Mutating a helical minibinder against a bacterial beta flower protein

The target is a bacterial protein containing a 4-fold beta flower domain. Its site is a patch of short strands and connecting loops, where aromatic side chains lie among polar and charged ones.

Target sequence: MNFYDCNGKAIAYLSDDKYIFLFSGKPVAYFSDDAIYGFNGKYLGWFQDGWMIALDGTRVFFTENATGGPMKPMKQMKQMKPMKSMQQMKPMRSMKSMLSLSWSSLSGTLFFEQ

Starting binder, 64 residues: SEEEEDEEEREERRRRRNRRLEKEFQKVADPLIEARRRNGGKLSKEEERELDRAIEENLRRRRQ

Predicted starting complex, target first:
């Protein structure tokens, strides 16, 4: 599963339904259920409706399955791929912010560098 | 053509290599992430170094 930015550029991908890698091969984050954590243990955001969402509720990346939110580039809508269920023990996380219709200012790798 | 077959084989070999490297990283990362969860978000300094080394090693091998 690939994660695309607001310009439709593939920034990162999911490995083994858990680990997020940049296309350079750098591991940058991991899922615990719908929560996204950096390897320093910081809660970065969450995944909802096919979107990777920042803590302020703005949308960072979309996937092929993304629904709602800002208009996606048409060229980046590809064949739907099944997403595997993610089952992990839950680290501490803050309450989810209200979803925004805006793209996040945390573009590119900045989201993972929090 | 023979050129097409070589390119497809090269890409498949790269995909297999990448999957192998990712699994190797996961073997190191999985227990460390679990240990952090159990210990209220904290790792020992040695465990933090081990995680950082695994991240750097994975990246270094991907560039090759």
């Amino acid at each position: 599963m690939n994660f695309y930015d607001c310009n439709g550029k593939a920034i990162a991908y999911l490995s083994d339904d858990k680990y997020i890698f940049l296309f350079s091969g750098k591991p940058v984050a991991y899922f615990s259920d719908d929560a996204i954590y950096g390897f320093n243990g910081k809660y970065l955001g969450w995944f909802q409706d096919g979107w990777m969402i920042a803590l302020d509720g703005t949308r960072v990346f979309f996937t092929e399955n993304a629904t709602g939110g800002p208009m996606k580039p048409m060229k980046q809508m590809k064949q739907m791929k099944p997403m595997k269920s993610m089952q992990q023990m839950k680290p501490m996380r803050s309450m989810k912010s209200m979803l925004s219709l805006s793209w996040s200012s945390l573009s590119g790798t900045l989201f993972f560098e929090q | 053509s023979e050129e097409e077959e070589d390119e497809e084989e090269r890409e498949e070999r790269r995909r297999r290599r990448n999957r192998r490297l990712e699994k190797e990283f996961q073997k190191v990362a999985d227990p460390l992430i679990e240990a952090r969860r159990r210990n209220g978000g904290k790792l020992s300094k040695e465990e933090e170094r081990e995680l950082d080394r695994a991240i750097e090693e994975n990246l270094r091998r991907r560039r090759q």

All structures and binding outcomes here are computed predictions, not measurements.

The binder meets the site with two helices. Helix 1 runs past target Tyr13, Tyr19, Phe21 and Tyr30, while helix 2 lies along the target loop holding Gly25, Lys26 and Pro27. Both reach target Phe39. Each round mutates the parent sequence, meaning the best design so far, and is judged against it.

Round 1 makes D30E/R36Y/N58R. On helix 1, Asp30 forms a salt bridge with target Lys18 and hydrogen bonds with Tyr19, and binder Arg36 bonds to the backbone of target Phe39. On helix 2, Asn58 grazes target Phe21, Gly25 and Pro27. Predicted binding is greatly reduced, and the parent stays. No reliable complex emerges, so the three effects cannot be separated.

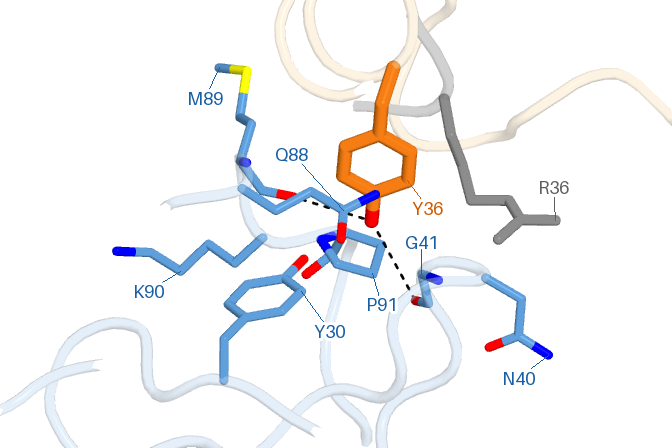
R36Y near target Tyr30, Asn40 and Gly41, with the old side chain gray, the new one orange and target residues blue. In every panel, a dashed line is a polar contact in that particular model; the text follows the consensus of the predictions, so the two can differ.

Round 2 makes Q26I on helix 1, where Gln26 hydrogen bonds to target Ser15 and rests against Asp16 and Tyr19. Predicted binding is improved, and Q26I enters the parent sequence. Ile26 gives up the hydrogen bond, keeps the other contacts and reaches target Phe21. Nonpolar packing against the aromatic rings is probably worth more here than a polar bond that water can replace.

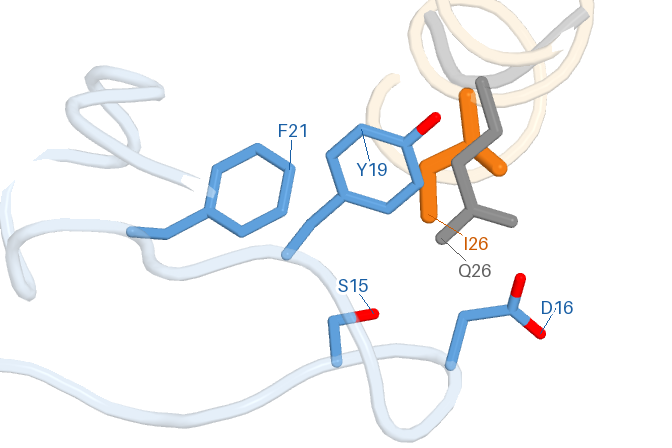
Q26I among target Ser15, Asp16, Tyr19 and Phe21.

Round 3 combines D30L/I55V/L59F. Binder Asp30 holds target Lys18 and Tyr19, though it lies near the like charge of target Asp16. On helix 2, Ile55 touches target Pro27 and Phe39, and Leu59 touches target Lys26. The set is predicted to destabilize the complex severely and is dropped. The binder's placement is uncertain. Leucine cannot replace the salt bridge, which makes D30L a suspect, but the other mutations may contribute.

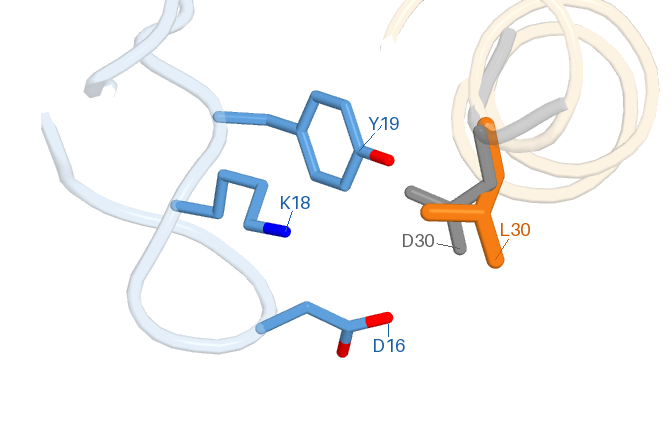
D30L beside target Asp16, Lys18 and Tyr19.

Round 4 tests I33K. Ile33, on helix 1, nestles among target Tyr19, Tyr30 and Phe39. Predicted binding is sharply reduced, so isoleucine stays. There is no dependable structure to inspect, but burying a charge among these rings is likely to be costly.

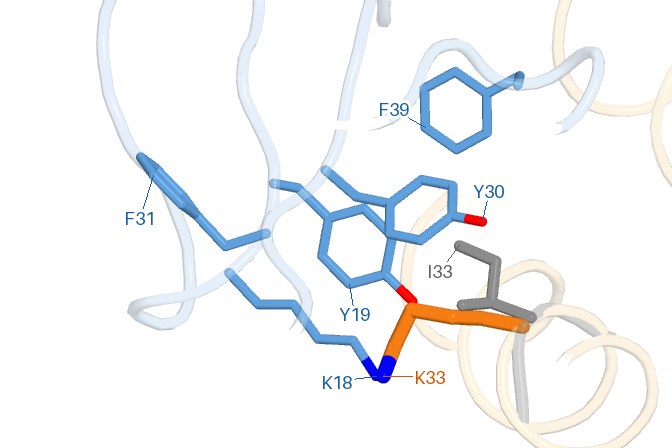
I33K overlaid on the parent's pose, with target Lys18, Tyr19, Tyr30 and Phe39.

Round 5 tries I33W, replacing the same isoleucine between target Tyr19, Tyr30 and Phe39. Tryptophan is predicted to destabilize the complex greatly and is not kept. The model cannot place this variant with confidence. Hydrophobicity alone seems insufficient, perhaps because the large indole ring does not fit.

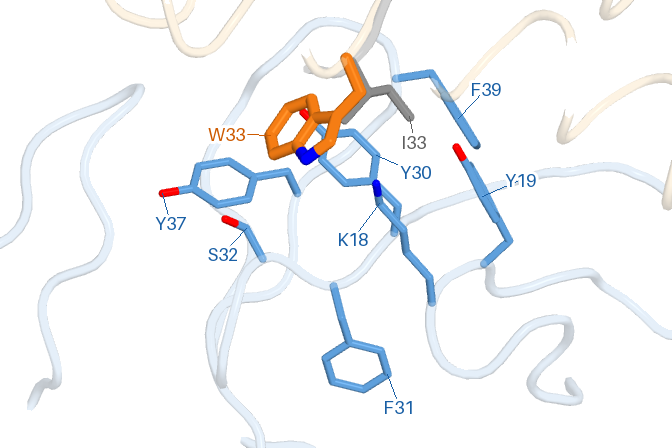
I33W overlaid on the parent's pose, with target Tyr19, Tyr30, Tyr37 and Phe39.

Round 6 makes I55F on helix 2, where Ile55 leans on target Pro27 and Phe39. The result is a large reduction in predicted binding, and the parent stands. No trustworthy arrangement is found. A rigid ring may need more room than exists between this helix and the target.

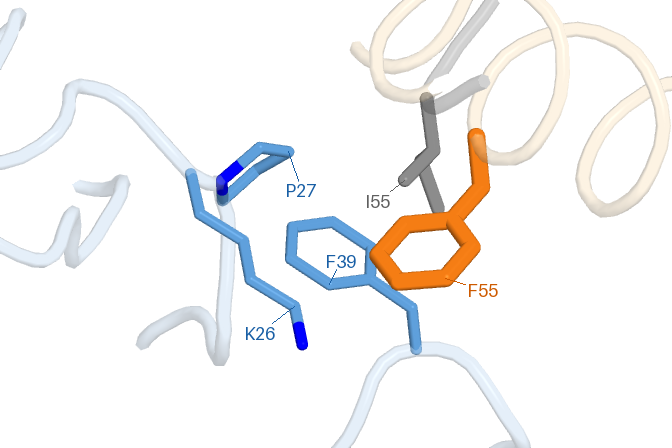
I55F next to target Lys26, Pro27 and Phe39.

Round 7 makes N58T on helix 2, where Asn58 only brushes target Gly25 and Pro27. The mutation is predicted to stabilize the complex and is carried forward. Thr58 sits against target Pro27, and its neighbors gain contacts too: Ile55 with target Lys26, Leu59 with target Ser24, and Arg62 through a hydrogen bond to target Tyr13. Threonine's methyl group plausibly suits the proline ring and helps the helix settle along the loop.

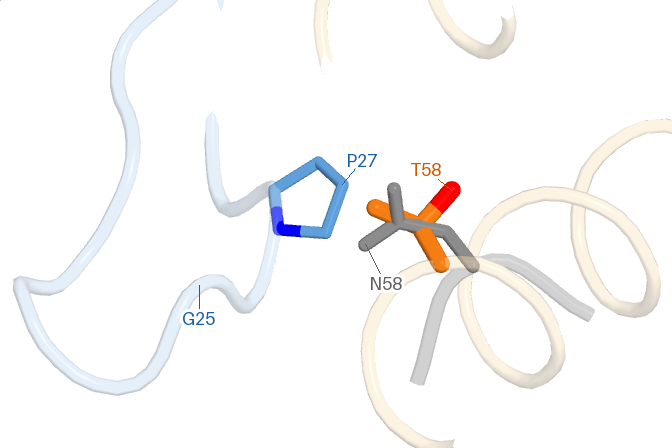
N58T facing target Gly25 and Pro27.

Round 8 tests R36Y alone. Binder Arg36 hydrogen bonds to the backbone of target Phe39 and lies over Asn40 and Gly41. Predicted binding is strongly reduced, and arginine is retained. Tyr36 contacts target Tyr30 and Gly41 and bonds to the Gly41 backbone instead. On helix 2, Leu59 loses target Ser24 and Arg62 loses its bond to target Tyr13. The new local contacts seem to come at the price of shifting the binder elsewhere.

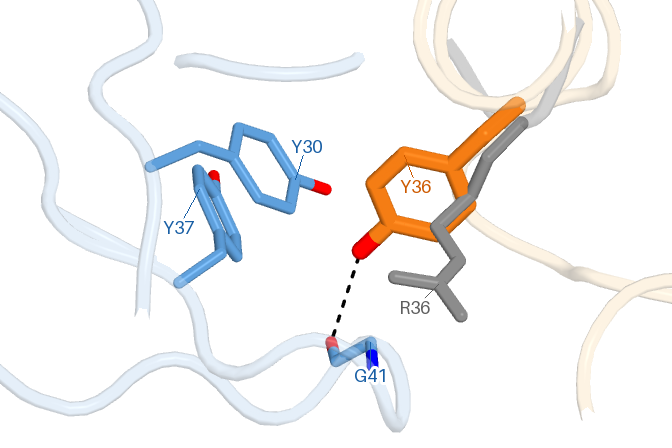
R36Y with target Tyr30, Tyr37 and Gly41, the parent overlaid on the new pose.

Round 9 makes L51F on helix 2, where Leu51 touches target Phe39. Predicted binding is reduced, so leucine remains. Phe51 meets the same residue and gains no new partner, while binder Asp30 is no longer close to target Asp16. These contacts do not explain the loss.

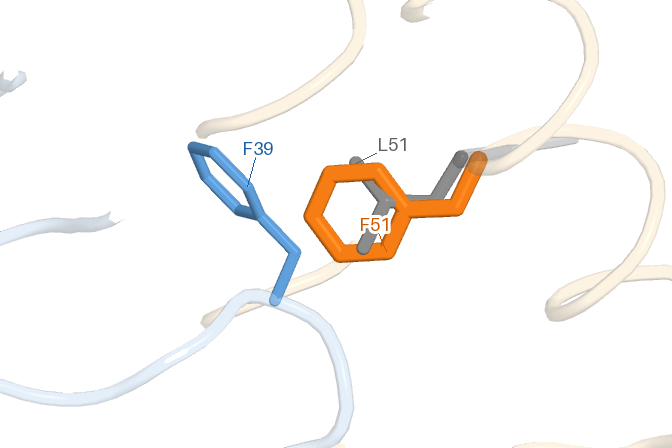
L51F beside target Phe39.

Round 10 combines R17K/I33L/R62M. Arg17 on helix 1 has no lasting target contact, and Ile33 occupies the aromatic cluster. Arg62 on helix 2 bonds to target Tyr13 and the Phe23 backbone and covers Gly25. Together the mutations are predicted to destabilize the complex, and none is kept. Lys17 stays off the target, Leu33 touches the same rings, and Met62 retains only target Gly25. Either the lost hydrogen bonds or leucine's different shape could be responsible.

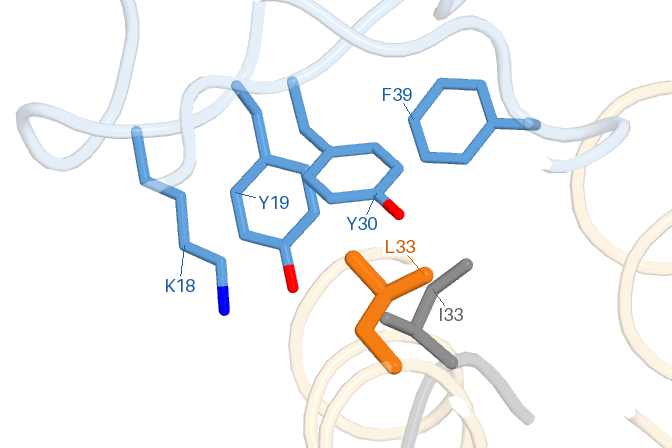
I33L among target Lys18, Tyr19, Tyr30 and Phe39.

Round 11 makes T58L, replacing the threonine that rests on target Pro27. Predicted binding is essentially unchanged, and the parent keeps Thr58. Leu58 also touches Pro27, and binder Arg62 gains a bond to the backbone of target Ser24. However, binder Phe25, Ile55 and Leu59 lose target Tyr19, Lys26 and Ser24, respectively. The gains and losses may roughly cancel.

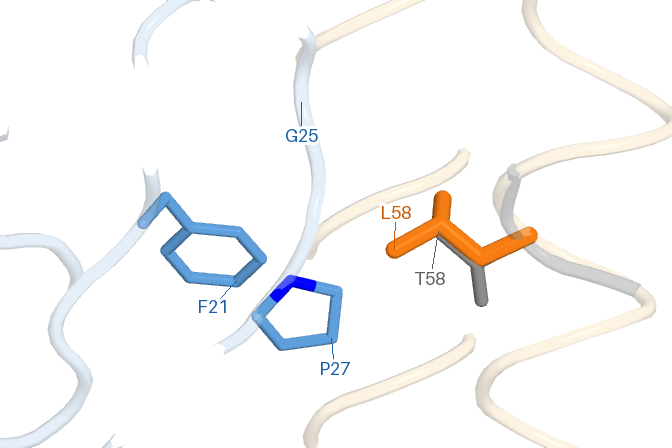
T58L with target Phe21, Gly25 and Pro27, the parent overlaid on the new pose.

Round 12 tests I33Y, at the isoleucine held by target Tyr19, Tyr30 and Phe39. Predicted binding is greatly reduced, leaving the parent as it is. No convincing complex is modelled. As with tryptophan, ring bulk is a likely problem, and the hydroxyl may be hard to bury.

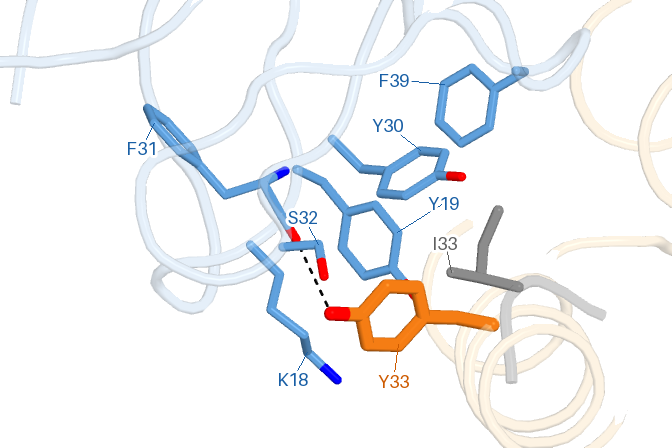
I33Y with target Tyr19, Tyr30, Phe31 and Phe39.

Round 13 combines A35I/T58S/L59Y. Ala35 on helix 1 makes no consistent target contact, Thr58 touches target Pro27, and Leu59 lies on target Ser24 and Lys26. With this set, predicted binding is reduced, and it is discarded. Ile35 remains free of the target, Ser58 keeps Pro27 and adds a bond to the backbone of target Gly25, and Tyr59 keeps leucine's partners. The contacts reveal no clear cause, but they show that an extra hydrogen bond need not mean a better design.

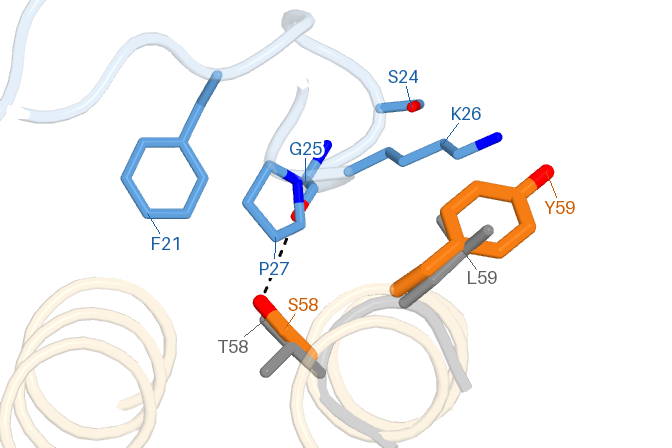
L59Y and T58S along target Ser24, Gly25, Lys26 and Pro27.

Round 14 makes I33F, again at the contact with target Tyr19, Tyr30 and Phe39. The mutation is predicted to destabilize the complex severely, and Ile33 stays. The binding geometry is unresolved. Phenylalanine lacks tyrosine's hydroxyl, so size and shape now look like the common difficulty for aromatic residues here.

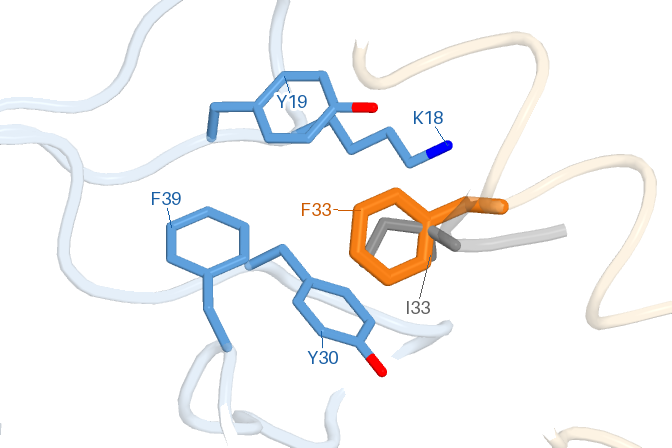
I33F among target Lys18, Tyr19, Tyr30 and Phe39.

Round 15 combines N18T/R61L/R62M. Neither Asn18 on helix 1 nor Arg61 on helix 2 steadily touches the target, while Arg62 bonds to target Tyr13 and the Phe23 backbone and covers Gly25. Predicted binding is improved, and all three join the parent sequence. Thr18 skims target Tyr13, Leu61 has no regular partner, and Met62 keeps target Gly25 without the hydrogen bonds. Those bonds appear dispensable in this setting. The contacts do not explain the gain, and no single mutation can claim it, especially as R62M is also in the set dropped in round 10.

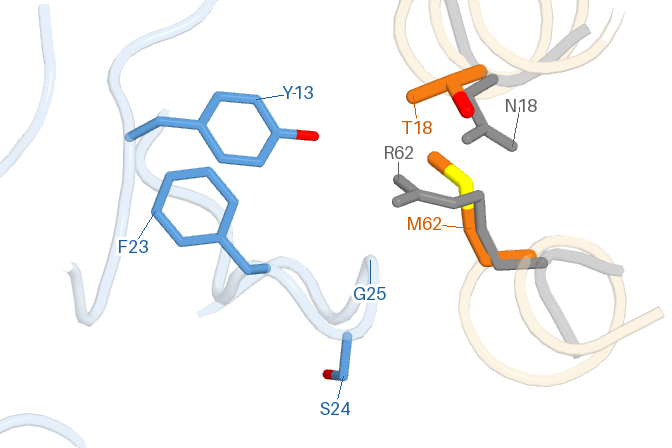
R62M and N18T with target Tyr13, Phe23, Ser24 and Gly25.

Round 16 combines D30V/T58F/M62G. Binder Asp30 pairs with target Lys18 and Tyr19, Thr58 meets target Pro27, and Met62 meets target Gly25. Predicted binding is sharply reduced, and the parent holds. The binder has no reliable position. Losing the aspartate's polar bonds is again a plausible cause, though a bulky ring at 58 or a helix-loosening glycine at 62 could also matter.

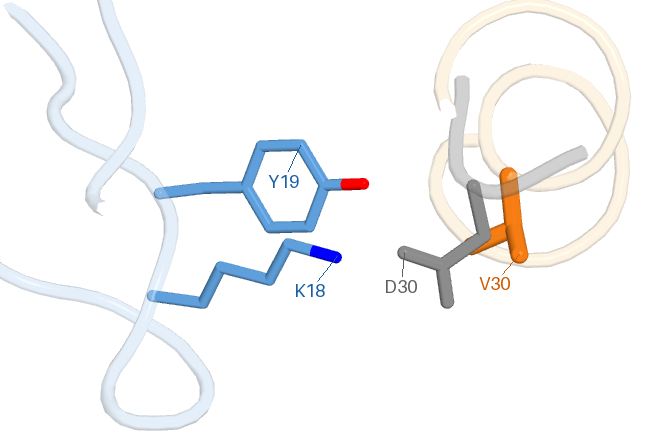
D30V overlaid on the parent's pose, with target Lys18 and Tyr19.

Round 17 makes F25V on helix 1, where Phe25 spans target Tyr19, Phe21, Pro27 and Phe39. Valine is predicted to destabilize the complex greatly and is rejected. The modelled arrangement is too uncertain to read, but so short a side chain probably cannot bridge the strands and loops as the ring does.

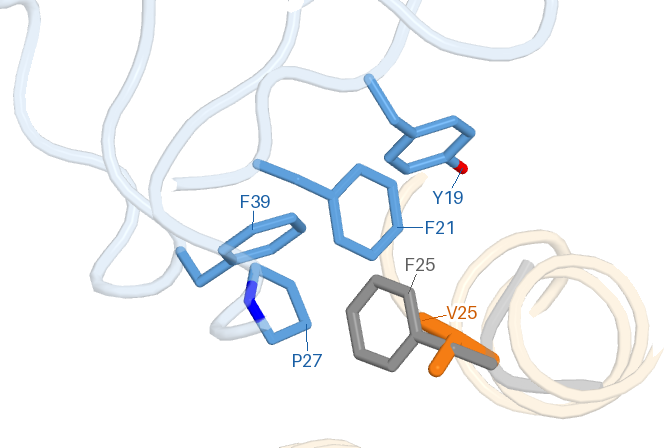
F25V overlaid on the parent's pose, with target Tyr19, Phe21, Pro27 and Phe39.

Round 18 combines I33L/I55V/M62R. Binder Ile33 sits in the aromatic cluster, Ile55 touches target Lys26 and Phe39, and Met62 covers target Gly25. Predicted binding is reduced, and the set is not adopted. Leu33 keeps the same partners, Val55 adds target Pro27, and Arg62 regains its bond to target Tyr13, so lost contacts are no explanation. I33L is shared with round 10, hinting that isoleucine's branching fits better, although it is never tested alone.

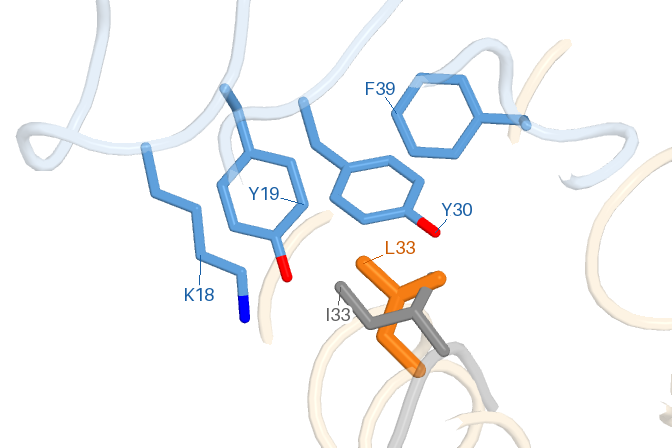
I33L beside target Lys18, Tyr19, Tyr30 and Phe39.

The best design is the parent sequence from round 15, carrying N18T/Q26I/N58T/R61L/R62M. Its predicted binding is greatly improved over the start, and its interface is modelled with confidence.

Final binder: SEEEEDEEEREERRRRRTRRLEKEFIKVADPLIEARRRNGGKLSKEEERELDRAIEETLRLMRQ

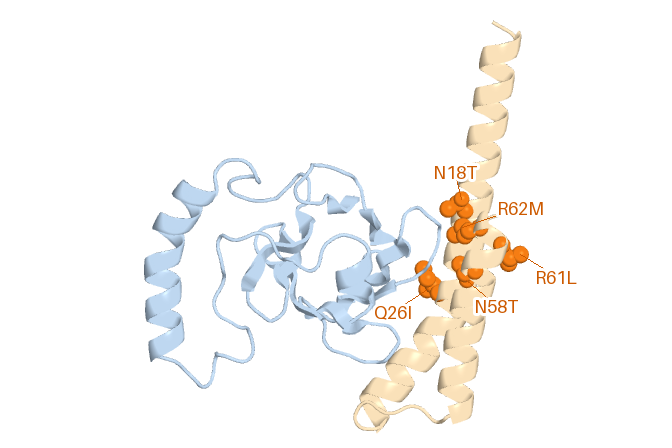
The whole final complex, with the target pale blue, the binder pale orange and side chains that differ from the start as orange spheres.

The predictions favor a binder that fits closely around target Tyr19 and Phe39. That means the broad ring of binder Phe25, with aliphatic side chains at Ile33, Leu51 and Ile55. Isoleucine is preferred to glutamine at binder position 26, beside target Tyr19. At binder position 58, threonine improves on asparagine by reaching target Pro27, and leucine does about as well.

Around this core, the favored design keeps its polar anchors: binder Arg36 on the backbone of target Phe39, and binder Asp30 with target Lys18 and Tyr19, although the case for Asp30 rests on combined mutations. Binder Glu22 bonds to target Tyr13 and Ser15, and binder Ala29 touches target Tyr19, but neither is varied. Binder Leu59 and Met62 cover the target loop from Ser24 to Lys26, where position 62 can do without hydrogen bonds.

The predictions disfavor shrinking binder Phe25 to valine, placing lysine at position 33, and introducing aromatic rings at 33, 36, 51 or 55. Although the site is rich in aromatic residues, it appears to reward a close fit over added bulk.